Client: The target is a DNA-binding transcriptional regulator of the MarR family.

Target sequence: MNETTVIGSTFEISQRILLMLNTLSDMQLDEHQIAAIDFISIYAADFNILDENLHGYGNYRFSEYPARKTLISNALKQLILCRYVTLAANSSGFTYAITDSGKAFIHKIHNNYAKEYAIAVKAVIGQFEGADFKDMYQEIIRIINLSTKEMTLNE

Starting minibinder: MTIRERFEKDMEEARNSDKEEAIVIALAAGIRFFDEYQDADEEDKKIIREILKILEKALEERLN

Here is the predicted structure of the unmutated complex.
């Protein structure tokens, strides 16, 4: 377990969601799309989208996918309460978008991680037209299965 | 201002605010300190880790 990735996890997830929604401000995204885009973006090299993973290559990096969805949900609630994100109800459920105050806040964030994450998000959307959740989920499951096979061979 | 002075200013603003605004102040401060943490030296990282733990606990108490 990596304690440094646990410390500040609420704030890290909230920052990434704001960066994602700012980058994709012309899209209406539901919680499942947000979770999938985030997962693929931080491990974009595993998906053959970029050359490097933002979050490295730890053996258990994909075992956290279900728990990461819960963290995304909680962060969205906090961001809505802070009025950085707004939601709309529609026939497929709730979609989320960044507000003007959220944009103003996240535009003050200028570190290299933020820039690299935004680049990864754009690349993911380039690969998955329309942020189609079924296509992204199929790739996530494929990569998780391949990662599990690699762990077994390395043990 | 030092890291601790900025934190104390944020906490003073939160203490003088209603519940909803205090949550905004704490989350915004946490995101900014996490951003600063990424490029901080080890001495400052120790201070920021302490601050992030305090802010995370404060958010949990306010939301529950």
């Amino acid at each position: 377990m990596n304690e440094t990735t646990v410390i500040g996890s609420t704030f890290e997830i909230s920052q990434r969601i704001l960066l994602m929604l700012n980058t994709l401000s012309d899209m209406q995204l539901d919680e499942h799309q947000i979770a999938a885009i985030d997962f693929i973006s931080i491990y974009a090299a595993d998906f053959n989208i970029l050359d490097e993973n933002l979050h490295g290559y730890g053996n258990y990096r994909f075992s956290e996918y279900p728990a990461r969805k819960t963290l995304i949900s909680n962060a969205l609630k906090q961001l809505i309460l802070c009025r950085y994100v707004t939601l709309a109800a529609n026939s497929s459920g709730f979609t989320y978008a960044i507000t003007d105050s959220g944009k103003a806040f996240i535009h003050k964030i200028h570190n290299n991680y933020a820039k690299e994450y935004a680049i990864a998000v754009k690349a993911v959307i380039g690969q998955f037209e329309g942020a189609d959740f079924k296509d992204m989920y199929q790739e996530i499951i494929r990569i998780i299965n391949l990662s599990t096979k690699e762990m077994t061979l390395n043990e | 201002m030092t890291i601790r002075e900025r934190f104390e200013k944020d906490m003073e603003e939160a203490r003088n605010s209603d519940k909803e605004e205090a949550i905004v102040i704490a989350l915004a401060a946490g995101i900014r300190f996490f951003d600063e943490y990424q490029d901080a030296d080890e001495e400052d990282k120790k201070i920021i880790r302490e601050i992030l733990k305090i802010l995370e606990k404060a958010l949990e108490e306010r939301l529950n």

Consultant: Every structure and binding outcome discussed here is computed rather than measured.

Client: The first trial changes the binder's Asp35 to Phe. This helix 2 aspartate lies against the target's Ile109 and hydrogen-bonds to its Asn111. Does the variant outperform the starting design, our parent sequence?

Consultant: No, they are predicted to perform alike, so Asp35 stays. The ring reaches the target's Gln15, Leu19, Ile106 and Ile109, with a backbone hydrogen bond to Asn111. Among other shifts, binder Ile31 loses target Phe11, so losses may offset gains.

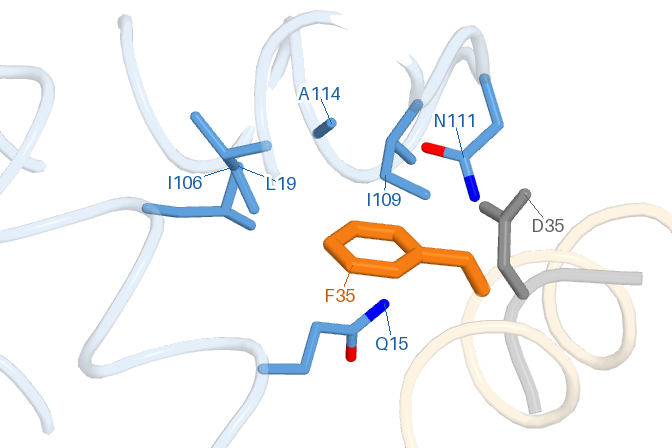
Asp35 to Phe near the target's Gln15, Leu19, Ile109 and Asn111, with the old side chain gray, the new one orange and target residues blue. Only one of the repeated predictions is pictured each time, with dashes for its possible hydrogen bonds; the discussion ignores those that don't recur across predictions.

Client: In binder helix 3, Glu56 hydrogen-bonds to the target's Thr10. If I order Glu56 to Ser, should I expect better or worse binding?

Consultant: Neither; the prediction is about the same, and Glu56 remains. The shorter serine loses that bond and only grazes the target's Phe11, suggesting the bond is dispensable.

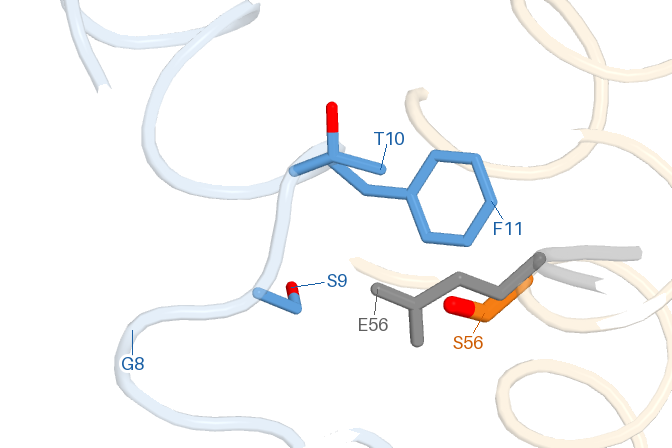
Glu56 to Ser, with the target's Thr10 and Phe11.

Client: Back at binder Asp35, beside the target's Ile109 and Asn111, is Asp35 to Ser a gain-of-affinity mutation?

Consultant: Yes, predicted affinity improves, and Ser35 enters the parent sequence. Serine keeps both the Ile109 contact and the Asn111 hydrogen bond, while binder Gln38 gains a hydrogen bond to target Gln15 and contact with Tyr113. A small, neutral polar group may let this end of the helix settle more closely.

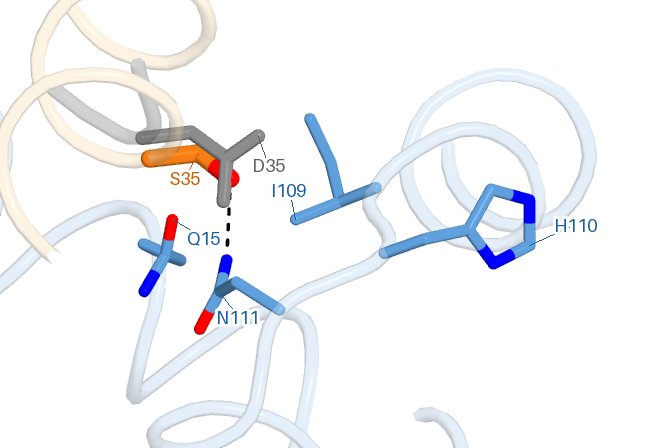
Asp35 to Ser, with the target's Gln15, Ile109 and Asn111.

Client: Binder Ala28, in helix 2, rests on the target's Phe105. Does Ala28 to Phe outperform the parent sequence?

Consultant: No, it is predicted to underperform and is dropped. The binder adopts a different pose, with the ring against the target's Gln15, Leu19, Ile109, Tyr113 and Ala114. The original arrangement probably has no room for it.

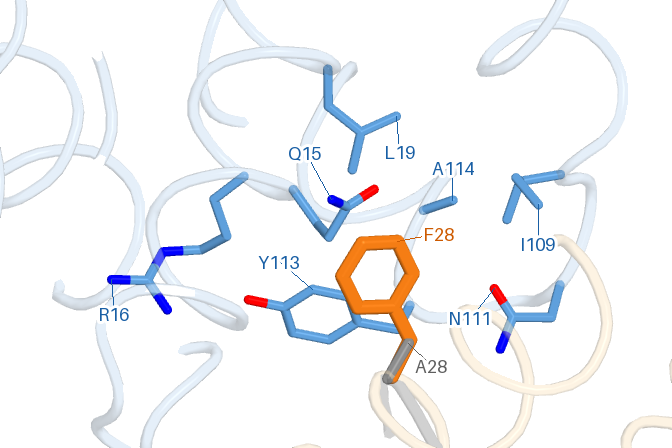
Ala28 to Phe, with the old binder laid onto the new pose near the target's Gln15, Leu19, Ile109 and Tyr113.

Client: Phe34 in binder helix 2 touches the target's Phe11 and Glu12. Would Phe34 to Tyr bind better or worse?

Consultant: Neither, in the predictions, so Phe34 stays. Tyrosine meets the same target residues, although binder Lys53 loses target Ile7. The shared ring seems to do the work, with the hydroxyl adding little.

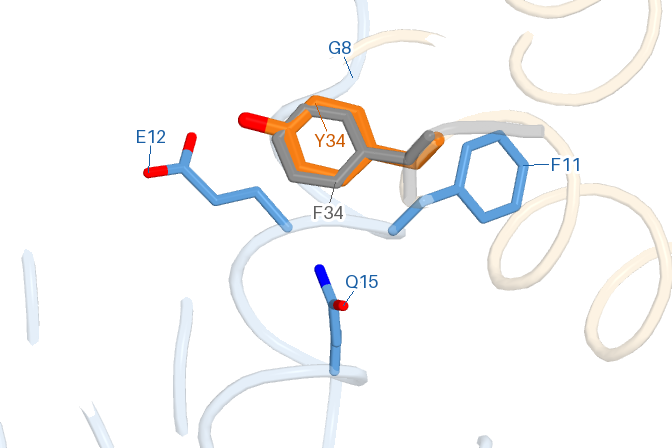
Phe34 to Tyr, with the target's Phe11 and Glu12.

Client: Binder Glu56 still hydrogen-bonds to target Thr10. Does Glu56 to His gain affinity?

Consultant: No, it reduces computed affinity and is set aside. Histidine only brushes the target's Thr10 and Phe11, though binder Asp39 gains a bond to the backbone of target Asn112. Serine lost the Thr10 bond harmlessly, so the likelier problem is an awkward fit for the rigid ring.

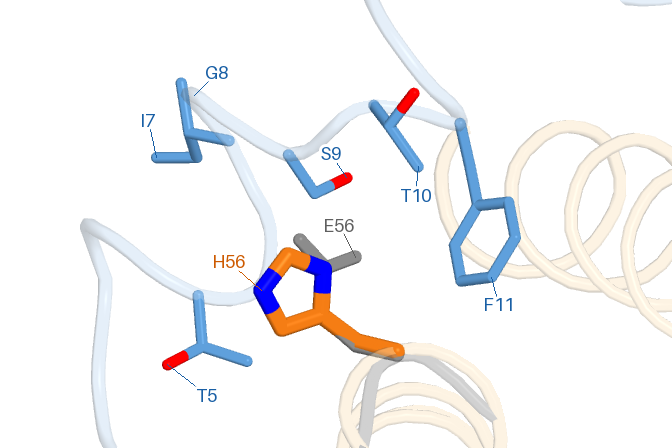
Glu56 to His, with the target's Thr10 and Phe11.

Client: Arg49, in binder helix 3, now has no consistent contact with the target. Does Arg49 to Glu beat the parent sequence?

Consultant: No, modelled binding is similar, and Arg49 is kept. Glutamate touches target Ile7, and binder Glu56 bonds to the backbone of target Gly8 and Thr10. Tolerating a charge reversal suggests that this position is peripheral.

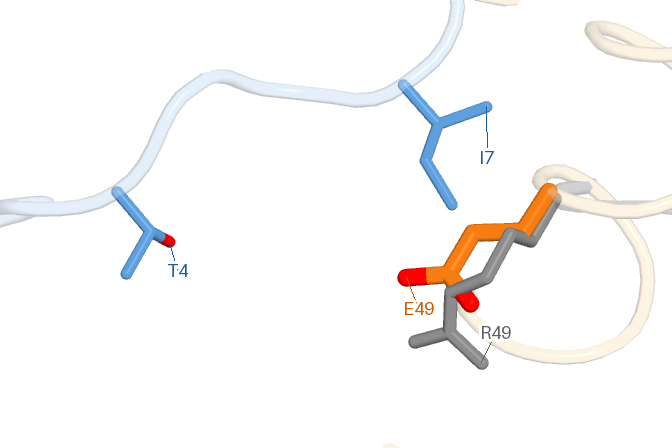
Arg49 to Glu, with the target's Thr4 and Ile7.

Client: I'm considering Phe34 to Arg, replacing the binder's ring against target Phe11 and Glu12. Is binding better or worse?

Consultant: Worse; predicted binding drops, so Phe34 remains. Arginine forms a salt bridge with the target's Glu12, touches Gly8 and hydrogen-bonds to the Ile7 backbone. However, it leaves Phe11, and binder Gln38 loses its bond to target Gln15. Polar links pay a price for displacing water and apparently cannot replace the aromatic packing here.

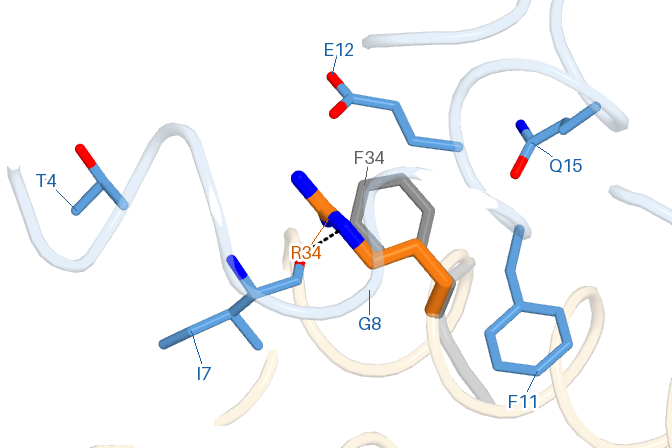
Phe34 to Arg, with the target's Ile7, Gly8, Phe11 and Glu12.

Client: Ala26 in binder helix 2 hardly reaches the target's Phe11. Is Ala26 to Leu a gain-of-affinity mutation?

Consultant: Yes, computed affinity rises, and Leu26 joins Ser35 in the parent sequence. Leucine also makes only marginal contact with Phe11, while binder Ile31 loses that residue and binder Glu56 loses its bond to target Thr10. The contacts don't explain the gain; better packing within the binder is one possibility.

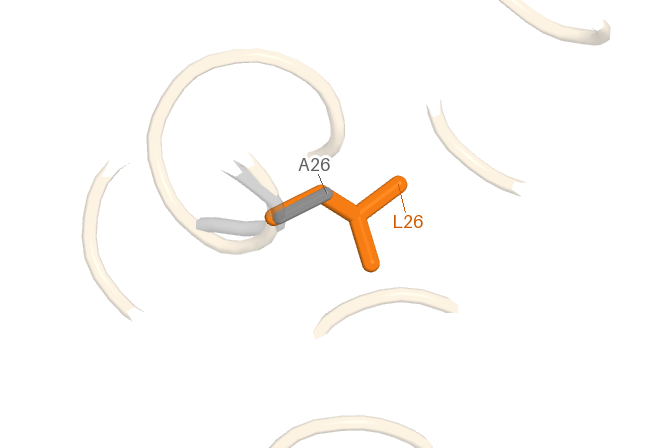
Ala26 to Leu, with no target residue close enough to be drawn.

Client: Binder Ile23, early in helix 2, just grazes the target's Cys82. Does Ile23 to Val outperform the parent sequence?

Consultant: No, they are expected to bind alike, so Ile23 stays. Valine grazes Cys82 too, and binder Tyr37 picks up target Ile7. Trimming a side chain so little involved probably costs little.

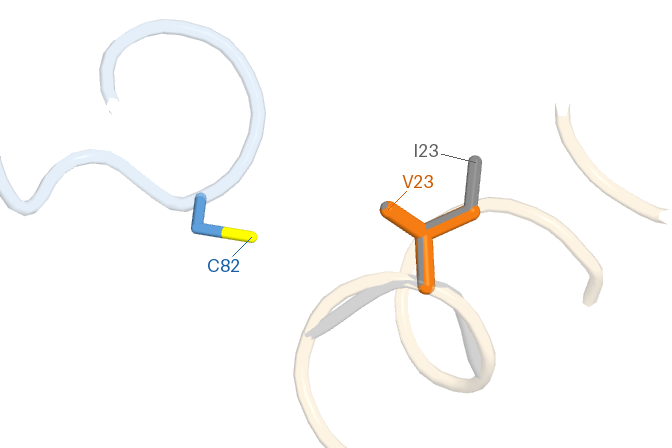
Ile23 to Val, with the target's Cys82.

Client: Gln38 in binder helix 2 hydrogen-bonds to the target's Gln15 and lies against Tyr113. Should I expect better or worse binding from Gln38 to Met?

Consultant: Neither; the prediction is comparable, and the mutation is not kept. Methionine retains Tyr113 without the hydrogen bond, while binder Phe34 gains target Ile7 and Tyr113. Nonpolar contact may make up for the lost bond.

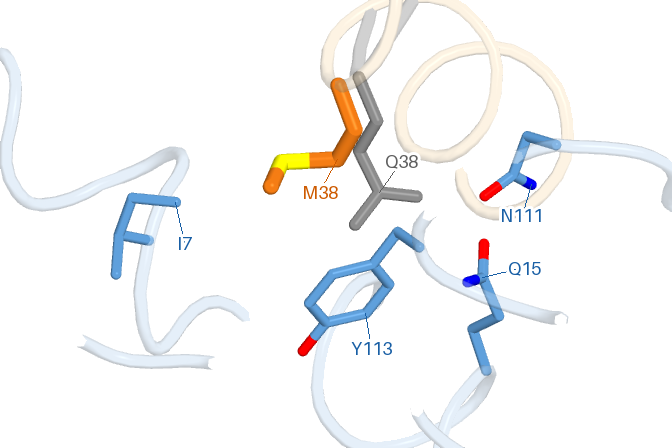
Gln38 to Met, with the target's Gln15 and Tyr113.

Client: Binder Arg49 still lacks a lasting target contact. Does Arg49 to Lys raise affinity?

Consultant: No, predicted affinity is essentially unchanged, leaving Arg49 in place. Lysine touches target Ile7, as glutamate did, and that contact again seems to matter little.

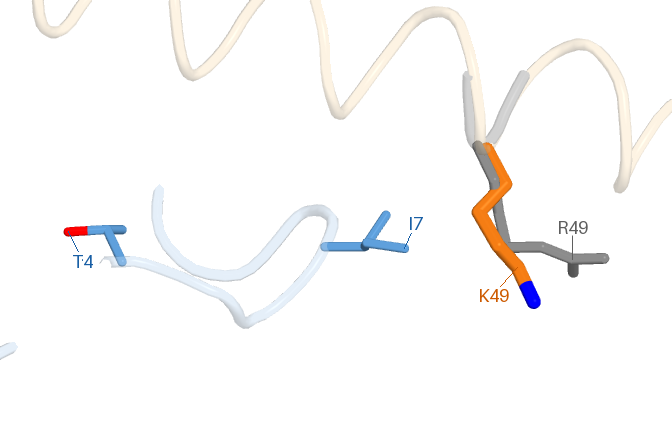
Arg49 to Lys, with the target's Thr4 and Ile7.

Client: Leu55 in binder helix 3 sits against the target's Phe11. Does Leu55 to Met do better than the parent sequence?

Consultant: No, they perform alike in the predictions, so Leu55 stays. Methionine keeps the contact, and binder Ile31 regains Phe11. Either hydrophobic chain seems able to cover that ring.

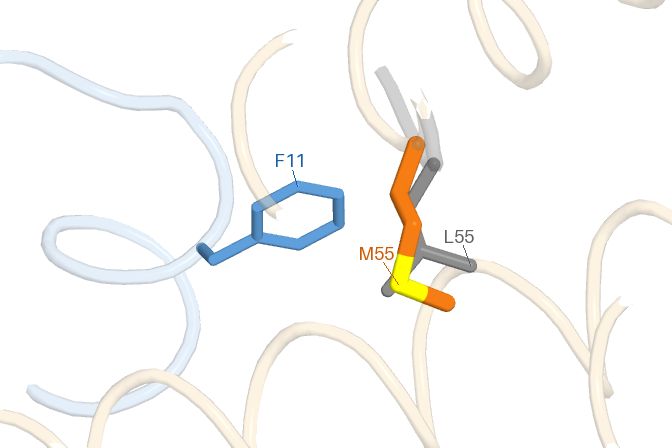
Leu55 to Met, with the target's Phe11.

Client: Gly30 in binder helix 2 makes only faint contact with target Phe11. If I order Gly30 to Asp, is binding better or worse?

Consultant: Far worse by prediction, so Gly30 is retained. No reliable bound arrangement emerges, which leaves no new contacts to interpret. Aspartate may force bulk and charge into a tight, nonpolar space near Phe11, or disturb the binder's own fold.

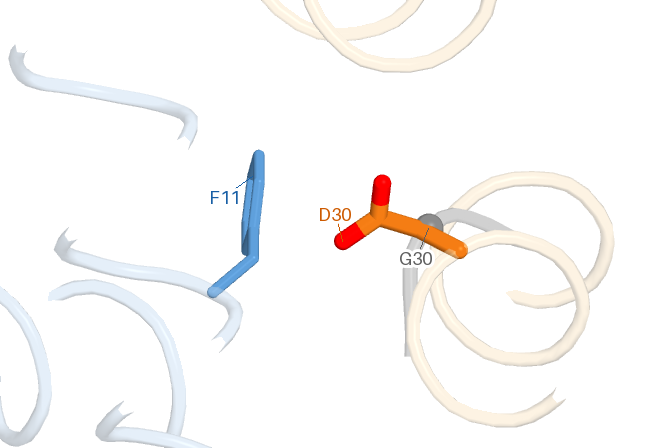
Gly30 to Asp, with the target's Phe11.

Client: Returning to binder Ala28, against target Phe105, is Ala28 to Ile a gain-of-affinity mutation?

Consultant: No, it lowers modelled affinity, and Ala28 stays. Isoleucine touches Phe105 and adds the target's Tyr84, but binder Gln38 trades its bond to target Gln15 for contact with Asn111. With phenylalanine also unfavorable, the helix probably needs a small residue here to sit properly.

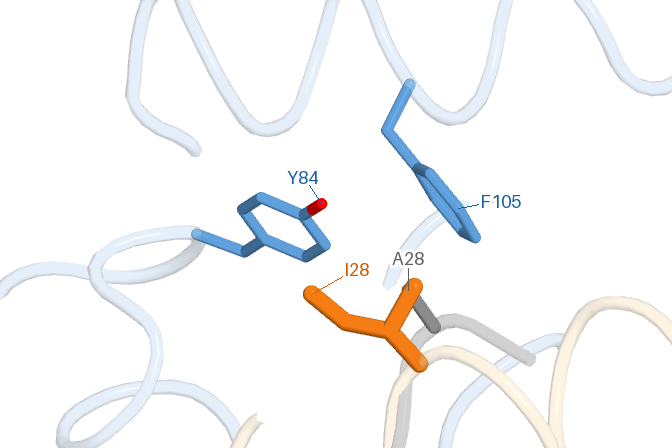
Ala28 to Ile, with the target's Tyr84 and Phe105.

Client: Leu27 in binder helix 2 nestles among the target's Phe11, Gln78, Leu79 and Cys82. Does Leu27 to Phe outperform the parent sequence?

Consultant: No, computed binding is about level, so Leu27 remains. The ring keeps those partners and adds target Ser14. Some contacts form elsewhere, but binder Leu63 loses target Gln78. This patch appears to accept extra bulk without rewarding it.

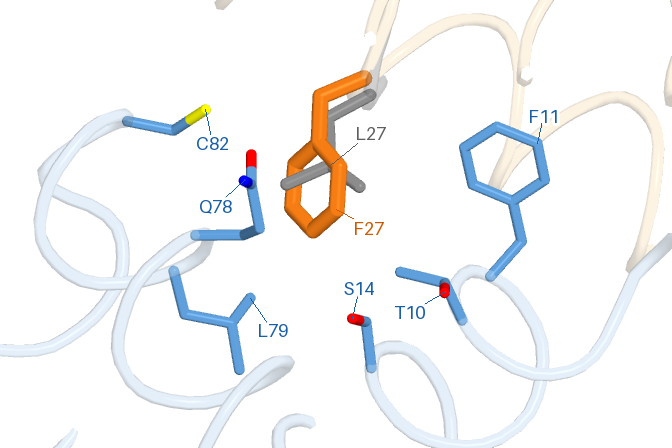
Leu27 to Phe, with the target's Phe11, Ser14, Gln78, Leu79 and Cys82.

Client: Binder Ser35 touches target Ile109 and hydrogen-bonds to Asn111. Would Ser35 to Phe bind better or worse?

Consultant: Much worse, according to the prediction, so Ser35 stays. As before, the ring meets the target's Gln15, Leu19, Ile106 and Ile109, with a backbone bond to Asn111. Phenylalanine matched aspartate earlier, but now faces a parent sequence improved by Ser35 and Leu26. Serine's compact hydroxyl seems to suit this loop better than broad hydrophobic contact.

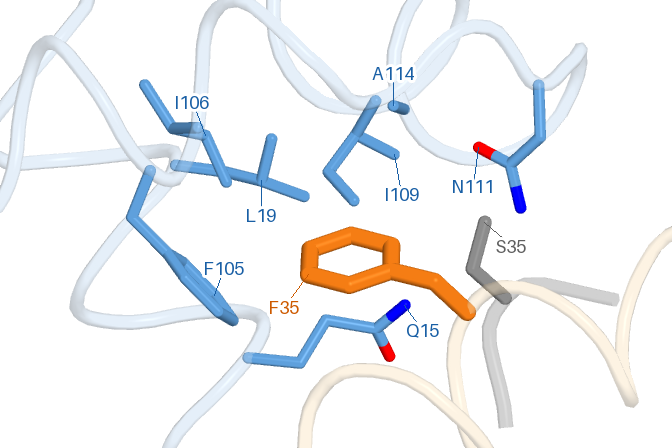
Ser35 to Phe, with the target's Gln15, Leu19, Ile106, Ile109 and Asn111.

Client: Binder Gln38 still bonds to target Gln15 and touches Tyr113. Does Gln38 to Leu gain affinity?

Consultant: Yes, predicted affinity improves, and Leu38 is carried forward. Leucine gives up the hydrogen bond and keeps Tyr113. Methionine did that without benefit, so hydrophobicity alone is an incomplete explanation. Leucine's branched, less flexible shape may fit the ring better.

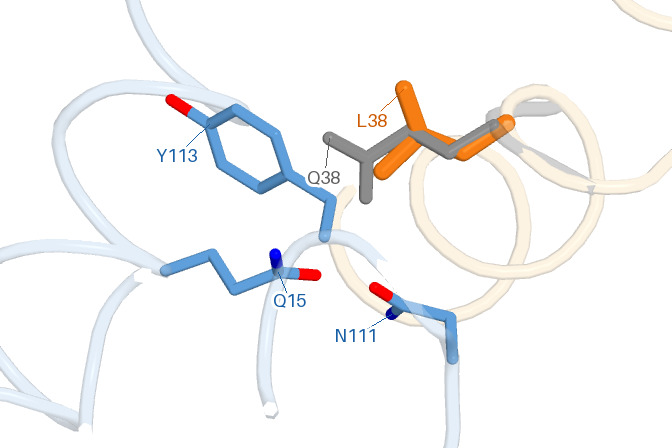
Gln38 to Leu, with the target's Gln15, Asn111 and Tyr113.

Client: Which design comes out best overall?

Consultant: The one combining Ala26 to Leu, Asp35 to Ser and Gln38 to Leu. It is predicted to bind far better than the starting design, and its interface is modelled with confidence.

Final sequence: MTIRERFEKDMEEARNSDKEEAIVILLAAGIRFFSEYLDADEEDKKIIREILKILEKALEERLN

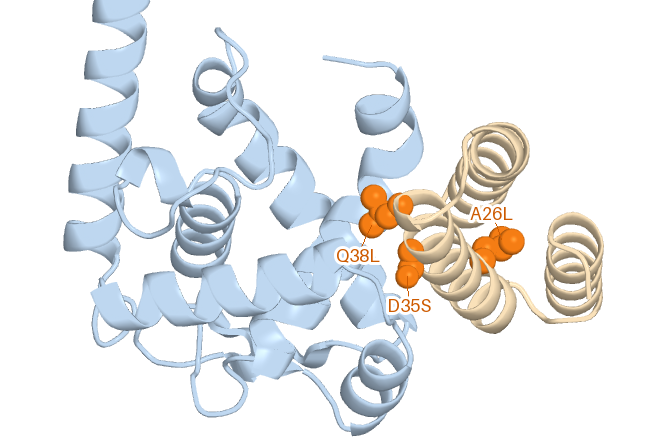
The final complex, with the target pale blue, the binder pale orange and the side chains that differ from the start as orange spheres.

Client: What does this target want from a binder?

Consultant: The predictions favor hydrophobic cover for the target's Phe11, supplied by binder Leu27 and Ile31 in helix 2 and Leu52, Leu55 and Leu59 in helix 3. Binder Val24 and Leu27 also meet target Cys82, while binder Ala28, Ile31 and Arg32 meet target Phe105. Of these, only positions 27, 28 and 55 were varied.

On the binder, they favor small residues at 28 and 30, an aromatic ring at 34, serine at 35 to bond with target Asn111, and leucine at 38 against target Tyr113. Leucine at 26 helps too, perhaps indirectly. Positions 23, 27, 49 and 55 tolerate the replacements tried.

They argue against bulk at binder position 28, aspartate at 30, arginine at 34, phenylalanine in place of Ser35 and histidine at 56. Added contacts, even a salt bridge, often bring no predicted gain, so the fit of each side chain appears to matter more than how much it touches.